The target is a DNA-binding PadR family transcriptional regulator from Acidobacteriota.

Target sequence: MSDEVKLSHTAAMILQAVNIGYLYGFSVMELTGLPSGTVYPALRRLERDGLIRSQWEKQSLADEELRPPRKYYKLTRTGERAIVVVLKRYPLLAKLTPASEESLSKELPA

Starting binder sequence: GDDERRALREAYVARYGLMRALYQDPSVPEQDVYQLADAQETFVRVLKRPDASIAEIARKFERLLRVFNRISQ

Structure prediction before any mutation:
Amino acid sequence: MSDEVKLSHTAAMILQAVNIGYLYGFSVMELTGLPSGTVYPALRRLERDGLIRSQWEKQSLADEELRPPRKYYKLTRTGERAIVVVLKRYPLLAKLTPASEESLSKELPA
Amino acid sequence: GDDERRALREAYVARYGLMRALYQDPSVPEQDVYQLADAQETFVRVLKRPDASIAEIARKFERLLRVFNRISQ
């Protein structure tokens, strides 16, 4: 297959966001500054193409915080290989700040 | 101050169950679910910030209500 790794810059940025720990749509929007009308269709396409997979958070956890459940994304093995090519093509994406465990903890209820 | 913040929190809590029901309704388009979820996340985060002004919290609540009302009819 000739160009399995030719992602648009937008899709590449979103895939890299997931790779570095921004695992749900709202956090990807915060990192990238992209609107929901761009981020969610891109995540859907990345999942359809087998580069990421998703899982809904349990409703009970979201209810504890009175917030919506988050759909969490994770790279597949194909997605991990695609990141190698993405970072060669768009090297500045390697400079995005990775999500931290403290940052993720601050987003959860105390 | 504290009264206005409490009132906005109570208004949100009163609607939480209805918003939750929309996530579970298969007739609601997925884009609408995401838009509602993002508006809820934004409001909940600003409500929890001790330094957020009442004006900022109210603006996020108004945005949430517009989305909620549009989706729920």

All structures and binding outcomes described here are computed predictions, not measurements.

## Mutant 1: T42A+R45K

In the binder's second helix, T42 grazes target F26. Binder R45 lies against F26, hydrogen-bonds to target Y24, forms a salt bridge with target E30 and sits near the like charge of target R70.

The pair is predicted to improve binding, and the mutant becomes the parent. A42 settles against F26, while K45 keeps the salt bridge and gives up the Y24 and F26 contacts. A closer fit at F26 or less repulsion from R70 could explain the gain.

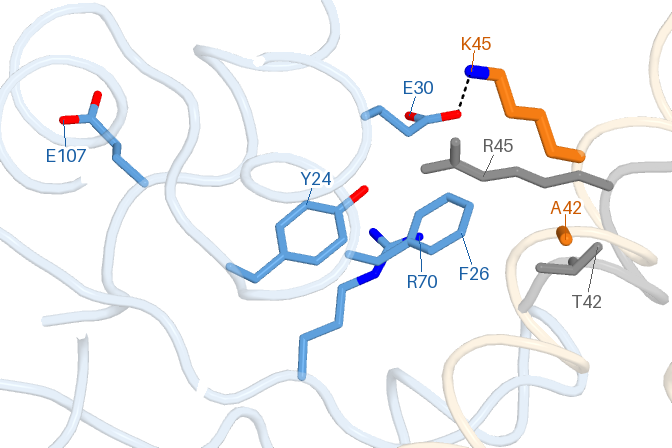
R45K and T42A near target Y24, F26, E30 and R70, with old side chains gray, new ones orange and target residues blue. Only one of the repeated predictions is pictured each time, with dashes for its possible hydrogen bonds; a bond that most other predictions lack is treated as absent in the text.

## Mutant 2: Y23R+A37S

Binder Y23, in the first helix, rests on the target's loop prolines P68 and P69. Binder A37, in the second, also meets P68.

Predicted binding is stronger, so both swaps are kept. R23 and S37 still touch P68, but the P69 contact goes, as does the packing of binder R20 against target D63. These contacts do not explain the improvement.

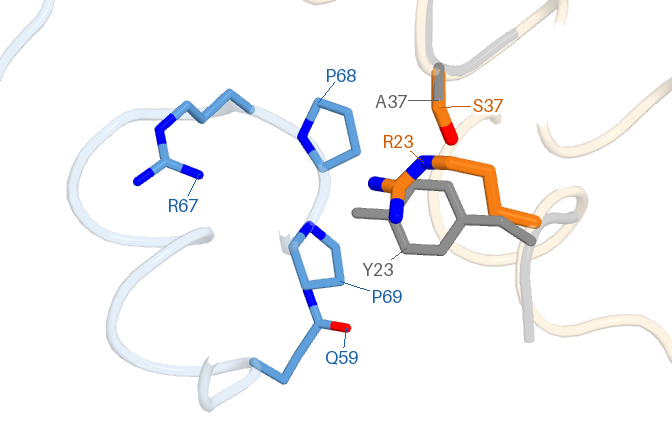
Y23R and A37S beside target R67, P68 and P69.

## Mutant 3: D38I+L47A

Both swaps fall in the second helix. Binder D38 sits against target F26, M29 and Y40 and hydrogen-bonds to Y40, while L47 has no lasting contact with the target.

The modelled interaction gets weaker, and the parent stays. I38 touches the same residues without the hydrogen bond, and binder Q35 gains one to target S36. A47 remains off the interface. The cost could lie in the fit of isoleucine or in lost support within the binder after L47A.

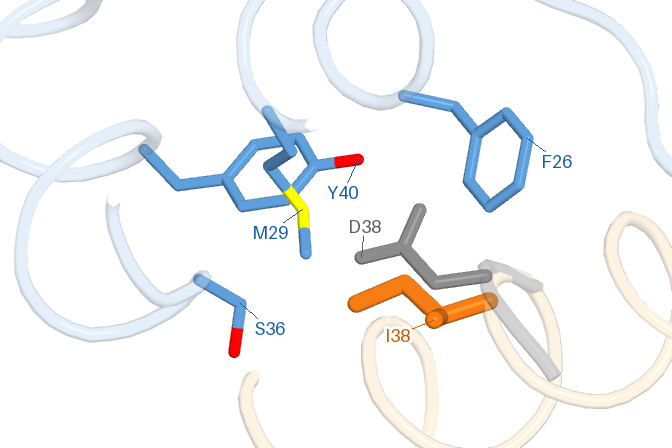
D38I among target F26, M29, S36 and Y40.

## Mutant 4: V13K+R20K+D38F

On the first helix, binder V13 only brushes target L66, and R20 touches target Q59 and pairs with target D63. Binder D38 again starts against target F26, M29 and Y40.

This mutant is expected to be a stronger binder and takes over as parent. K13 reaches L66, K20 keeps the D63 salt bridge, and F38 lies on F26 and M29. Binder Y34 gains contact with target S36 and a hydrogen bond to target R44, and binder K45 now touches F26. An aromatic ring plausibly suits this hydrophobic patch better than a carboxylate, although no swap is isolated. The hydrogen bond to Y40 is evidently dispensable here.

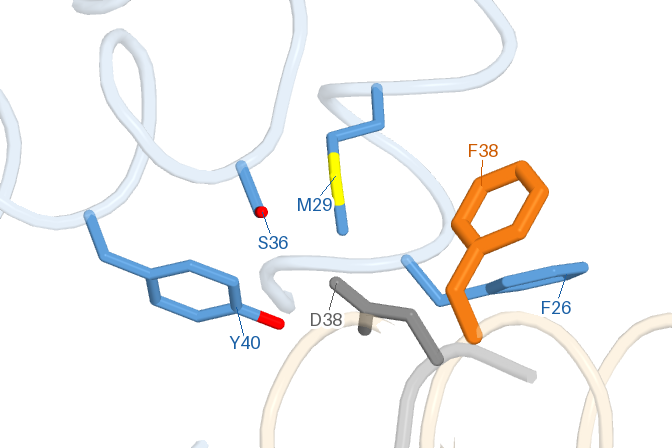
D38F with target F26, M29, S36 and Y40.

## Mutant 5: G1S+Q35E

Neither G1, at the binder's N-terminus, nor Q35, in its second helix, holds a steady target contact.

Predicted binding is essentially unchanged, and the swaps are dropped. E35 skims target S36 and binder K48 picks up target P109, but these peripheral contacts seem to add little.

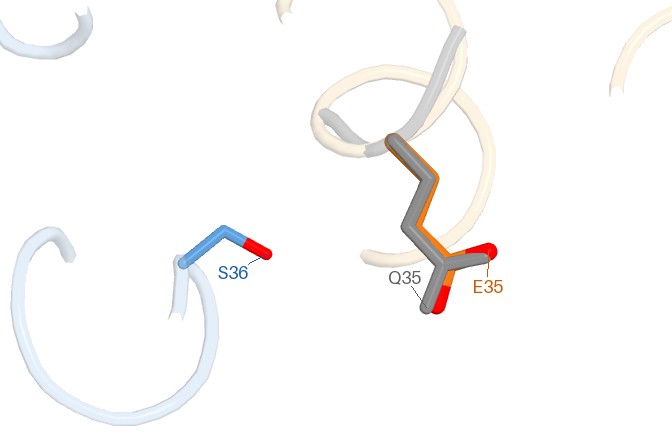
Q35E next to target S36.

## Mutant 6: E10D+M19I+D25N

Binder E10 and M19 are in the first helix and D25 is in the following loop, all without lasting target contacts.

The modelled interaction stays about the same, as does the parent. The new residues also stay clear of the target, which probably explains their tolerance. Binder E41 adds a contact with target P68 to no evident benefit.

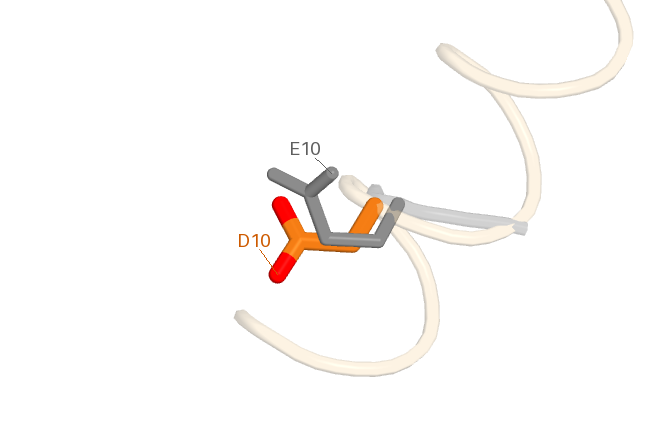
E10D, with no target residue near enough to draw.

## Mutant 7: Q35A+F38M+E41Q

Along the binder's second helix, Q35 is free of the target and F38 covers target F26 and M29. Binder E41 touches F26 and forms a salt bridge with target R70.

The combination is predicted to impair binding severely and is discarded. No reliable complex emerges, so new contacts cannot be read. Glutamine lacks the charge that pairs with R70, making E41Q a suspect, but losing the F38 ring may contribute.

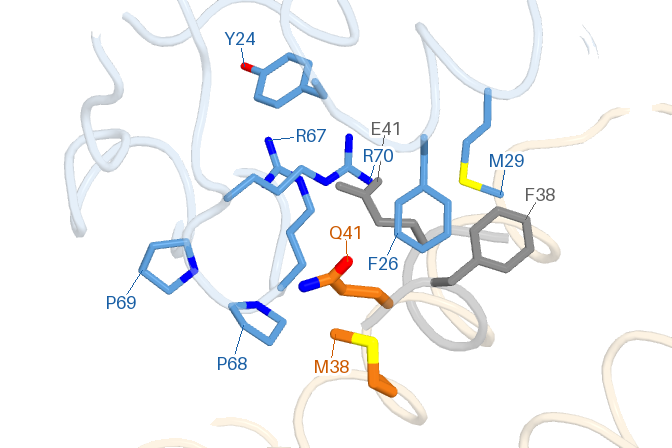
E41Q and F38M near target F26, M29, P68 and R70.

## Mutant 8: K20R+Q24R+K45Q

Binder K20 pairs with target D63, and binder Q24, a helical turn further on, grazes target Q59. Binder K45 lies on target F26 and pairs with target E30.

Predicted binding is weaker, so the parent stands. R20 keeps the D63 salt bridge and touches Q59, which R24 only skims. Q45 stays on F26 and hydrogen-bonds to target Y24, while binder Y34 leaves target S36. The likeliest cost is the salt bridge with target E30, which a neutral amide cannot form.

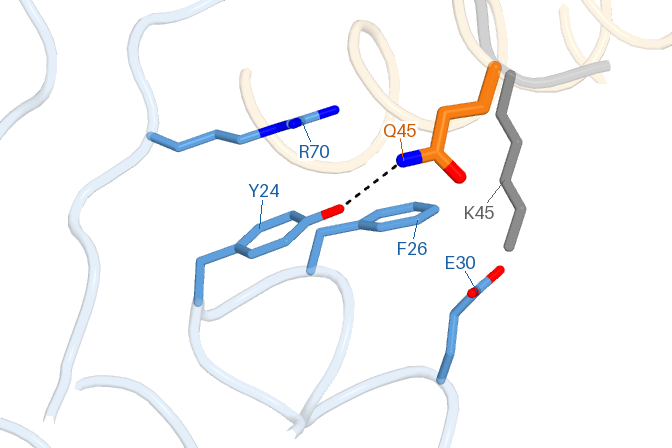
K45Q beside target Y24, F26, E30 and R70.

## Mutant 9: Y16R+K20R+E41Q

Binder Y16, in the first helix, nestles against target D63, L66 and R67, hydrogen-bonding to D63 and the R67 backbone. Binder K20 pairs with D63, and binder E41 with target R70.

The modelled interaction gets much weaker, with no dependable placement of the binder, and the swaps are rejected. Arginine at 20 worked in earlier parents, so suspicion falls on Y16R and on E41Q, which this mutant shares with mutant 7.

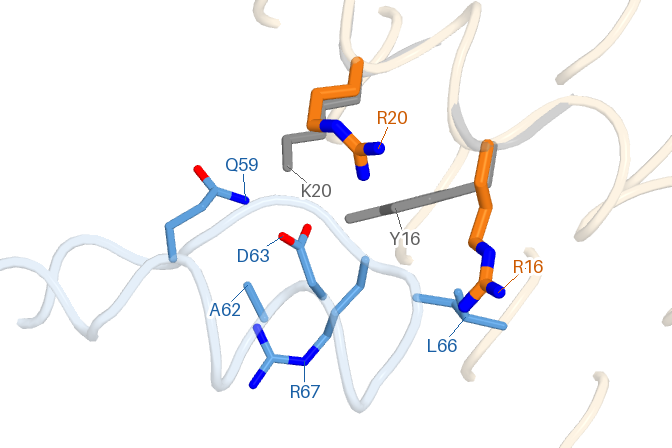
Y16R and K20R, overlaid on the parent's pose, with target Q59, D63, L66 and R67.

## Mutant 10: Y16M+F38V+A42W

Binder Y16 holds target D63, L66 and R67. Binder F38 covers target F26 and M29, and A42 adjoins F26.

Binding is predicted to be about equal, and the parent is retained. M16 touches only L66, and the binder loses its K13 contact with L66, its K20 salt bridge and its Y34 contact with target S36. However, V38 meets target F26, M29 and Y40, and W42 spans target F26 and E30. Binder V44 reaches L66, and binder K48 hydrogen-bonds to the backbone of target E65. Gains on the second helix may offset losses on the first, so Y16 is replaceable in this setting.

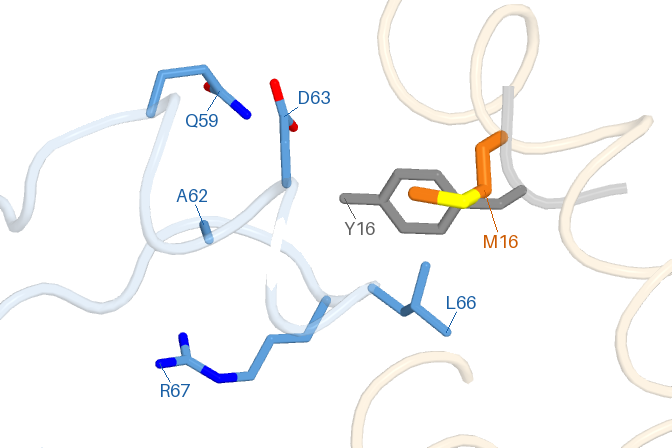
Y16M near target D63, L66 and R67.

## Mutant 11: E30L+Q31M+E41A

At the start of the second helix, binder E30 forms a salt bridge with target R44, while Q31 has no steady partner. Binder E41 engages target F26 and R70.

This is expected to be a far weaker binder and is not kept. Its position on the target is uncertain. Leaving both R44 and R70 without their acidic partners is a plausible cause.

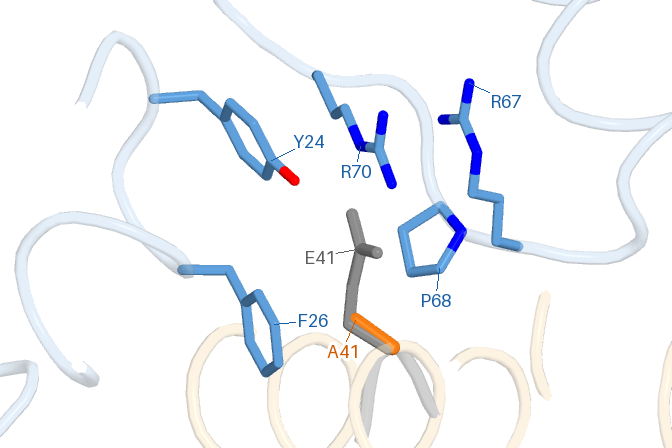
E41A, superimposed on the parent's pose, near target F26, P68 and R70.

## Mutant 12: Q31L+Y34E+F38Y

Binder Q31 makes no regular contact. Binder Y34, in the same helix, lies against target S36 and Y40 and hydrogen-bonds to target R44, and F38 rests on target F26 and M29.

Predicted binding is much weaker, and the parent is unchanged. L31 brushes R44, E34 touches Y40 and forms a salt bridge with R44, and Y38 keeps F26 and M29. The new salt bridge may be a poor substitute for the ring at 34, or the hydroxyl of Y38 may sit badly in the hydrophobic patch.

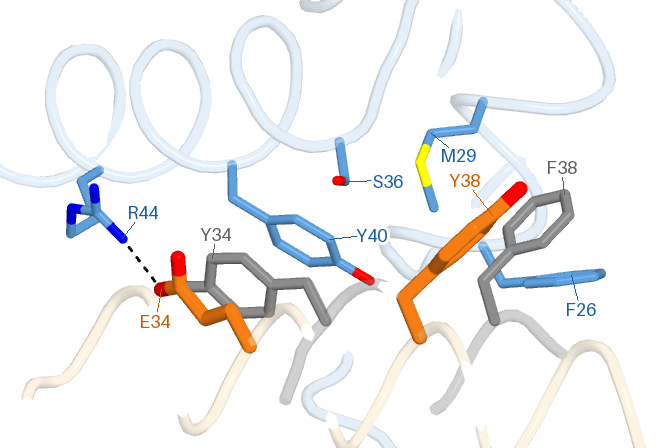
Y34E and F38Y with target F26, M29, S36, Y40 and R44.

## Mutant 13: D2L+L18A+D25N

Binder D2 and L18, in the first helix, and D25, in the loop, all lack steady target contacts.

The swaps are predicted to improve binding, giving a new parent. None of the new residues engages the target, so contacts offer no explanation. An effect on the binder's fold or overall charge is possible, though D25N brought no gain as part of mutant 6.

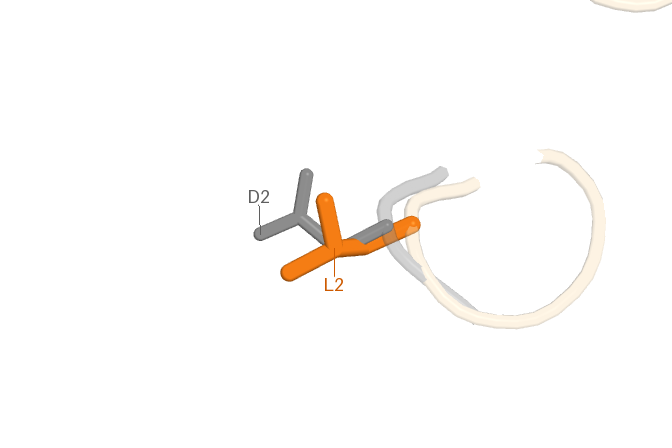
D2L, with no target residue within drawing range.

## Mutant 14: K20E+E30D+Y34L

Binder K20 touches target Q59 and pairs with target D63. Binder E30 and Y34 both engage target R44, and Y34 also meets target S36 and Y40.

The modelled interaction becomes far weaker, with no trustworthy pose, and the mutant is set aside. Each swap could hurt: E20 would face a like charge at D63, D30 has less reach, and L34 has neither ring nor hydroxyl.

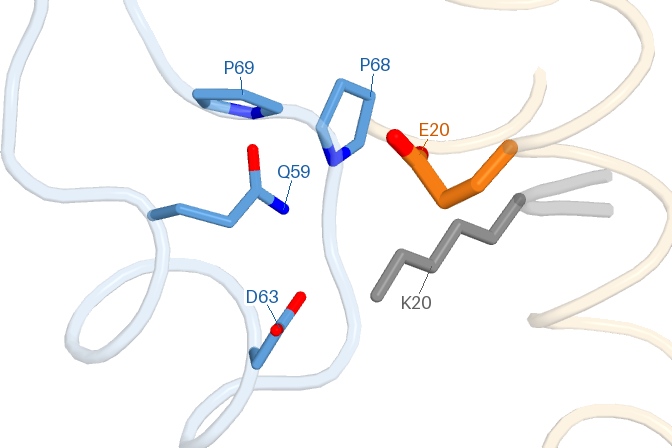
K20E near target Q59, D63, P68 and P69.

## Mutant 15: E30D+K45L

Binder E30 pairs with target R44. Binder K45 touches target F26 and pairs with the target's own E30.

These swaps are predicted to impair binding greatly and are not carried forward. L45 stays on F26 but cannot form a salt bridge, D30 no longer holds the target, and binder Y34 loses target S36 and R44. Aspartate appears too short for R44, although the lost charge at 45 may share the blame.

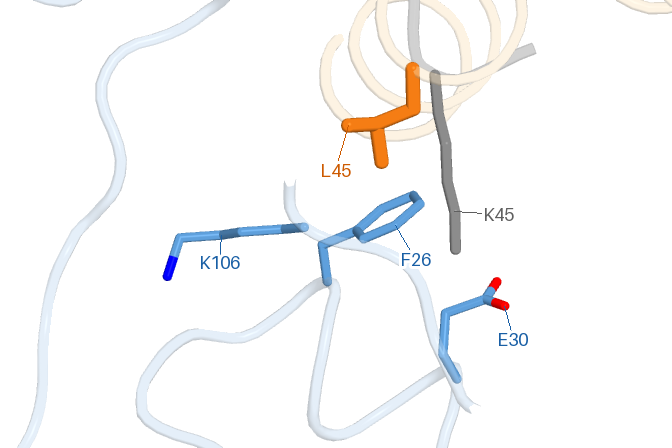
K45L beside target F26, E30 and K106.

## Mutant 16: Y16A+E30H+E41N

Binder Y16 contacts target D63, L66 and R67, while binder E30 and E41 pair with target R44 and R70, respectively.

Predicted binding is far weaker, and the parent remains. The binder finds no convincing position. As in mutant 11, both arginines lose their partners, and the missing tyrosine may compound the damage.

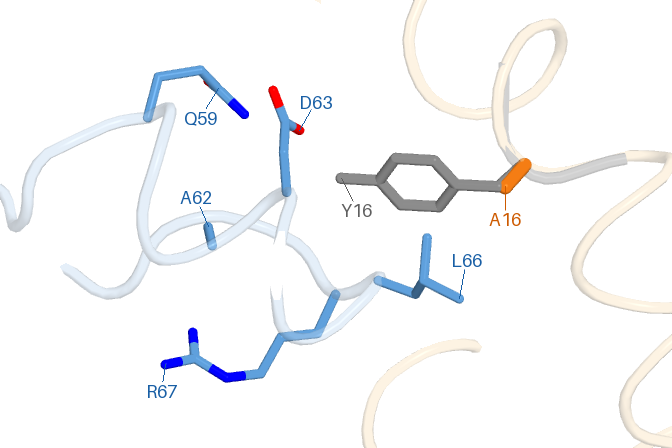
Y16A, laid over the parent's pose, with target D63, L66 and R67.

## The overall best design

Mutant 13 is the best design, carrying D2L+V13K+L18A+R20K+Y23R+D25N+A37S+D38F+T42A+R45K. Its modelled interface is confident, and its predicted binding is far stronger than that of the starting binder.

Final sequence: GLDERRALREAYKARYGAMKALRQNPSVPEQDVYQLSFAQEAFVKVLKRPDASIAEIARKFERLLRVFNRISQ

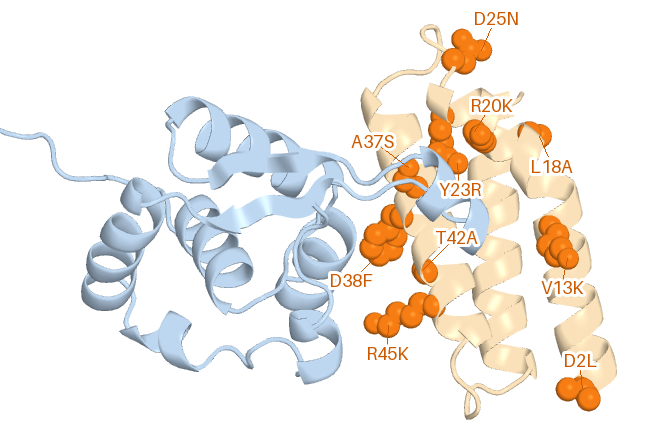
The final complex, with the target pale blue, the binder pale orange and side chains that differ from the start as orange spheres.

## What the target wants

The predictions favor complementary charges around a hydrophobic patch. Binder E41 pairs with target R70 and binder E30 with target R44. Every mutant replacing either glutamate is predicted to bind far more weakly, though neither was changed alone. Lysines at binder positions 45, 20 and 48 meet target E30, D63 and E65.

At the patch, the best design places F38 on target F26 and M29, with A42 alongside, although valine and tryptophan are tolerated there in combination with Y16M. Binder Y34 supplies a ring for target S36 and Y40 and a hydrogen bond to target R44. Binder Y12, K13 and Y16 gather around target L66, and binder R23, S37 and Q40 around target P68.

The predictions argue against neutralizing the glutamates, shortening binder E30, removing the positive charge at 45 or giving up the ring at 34. An acid facing target D63 also looks unfavorable. Because the swaps came in groups, each of these preferences is an inference.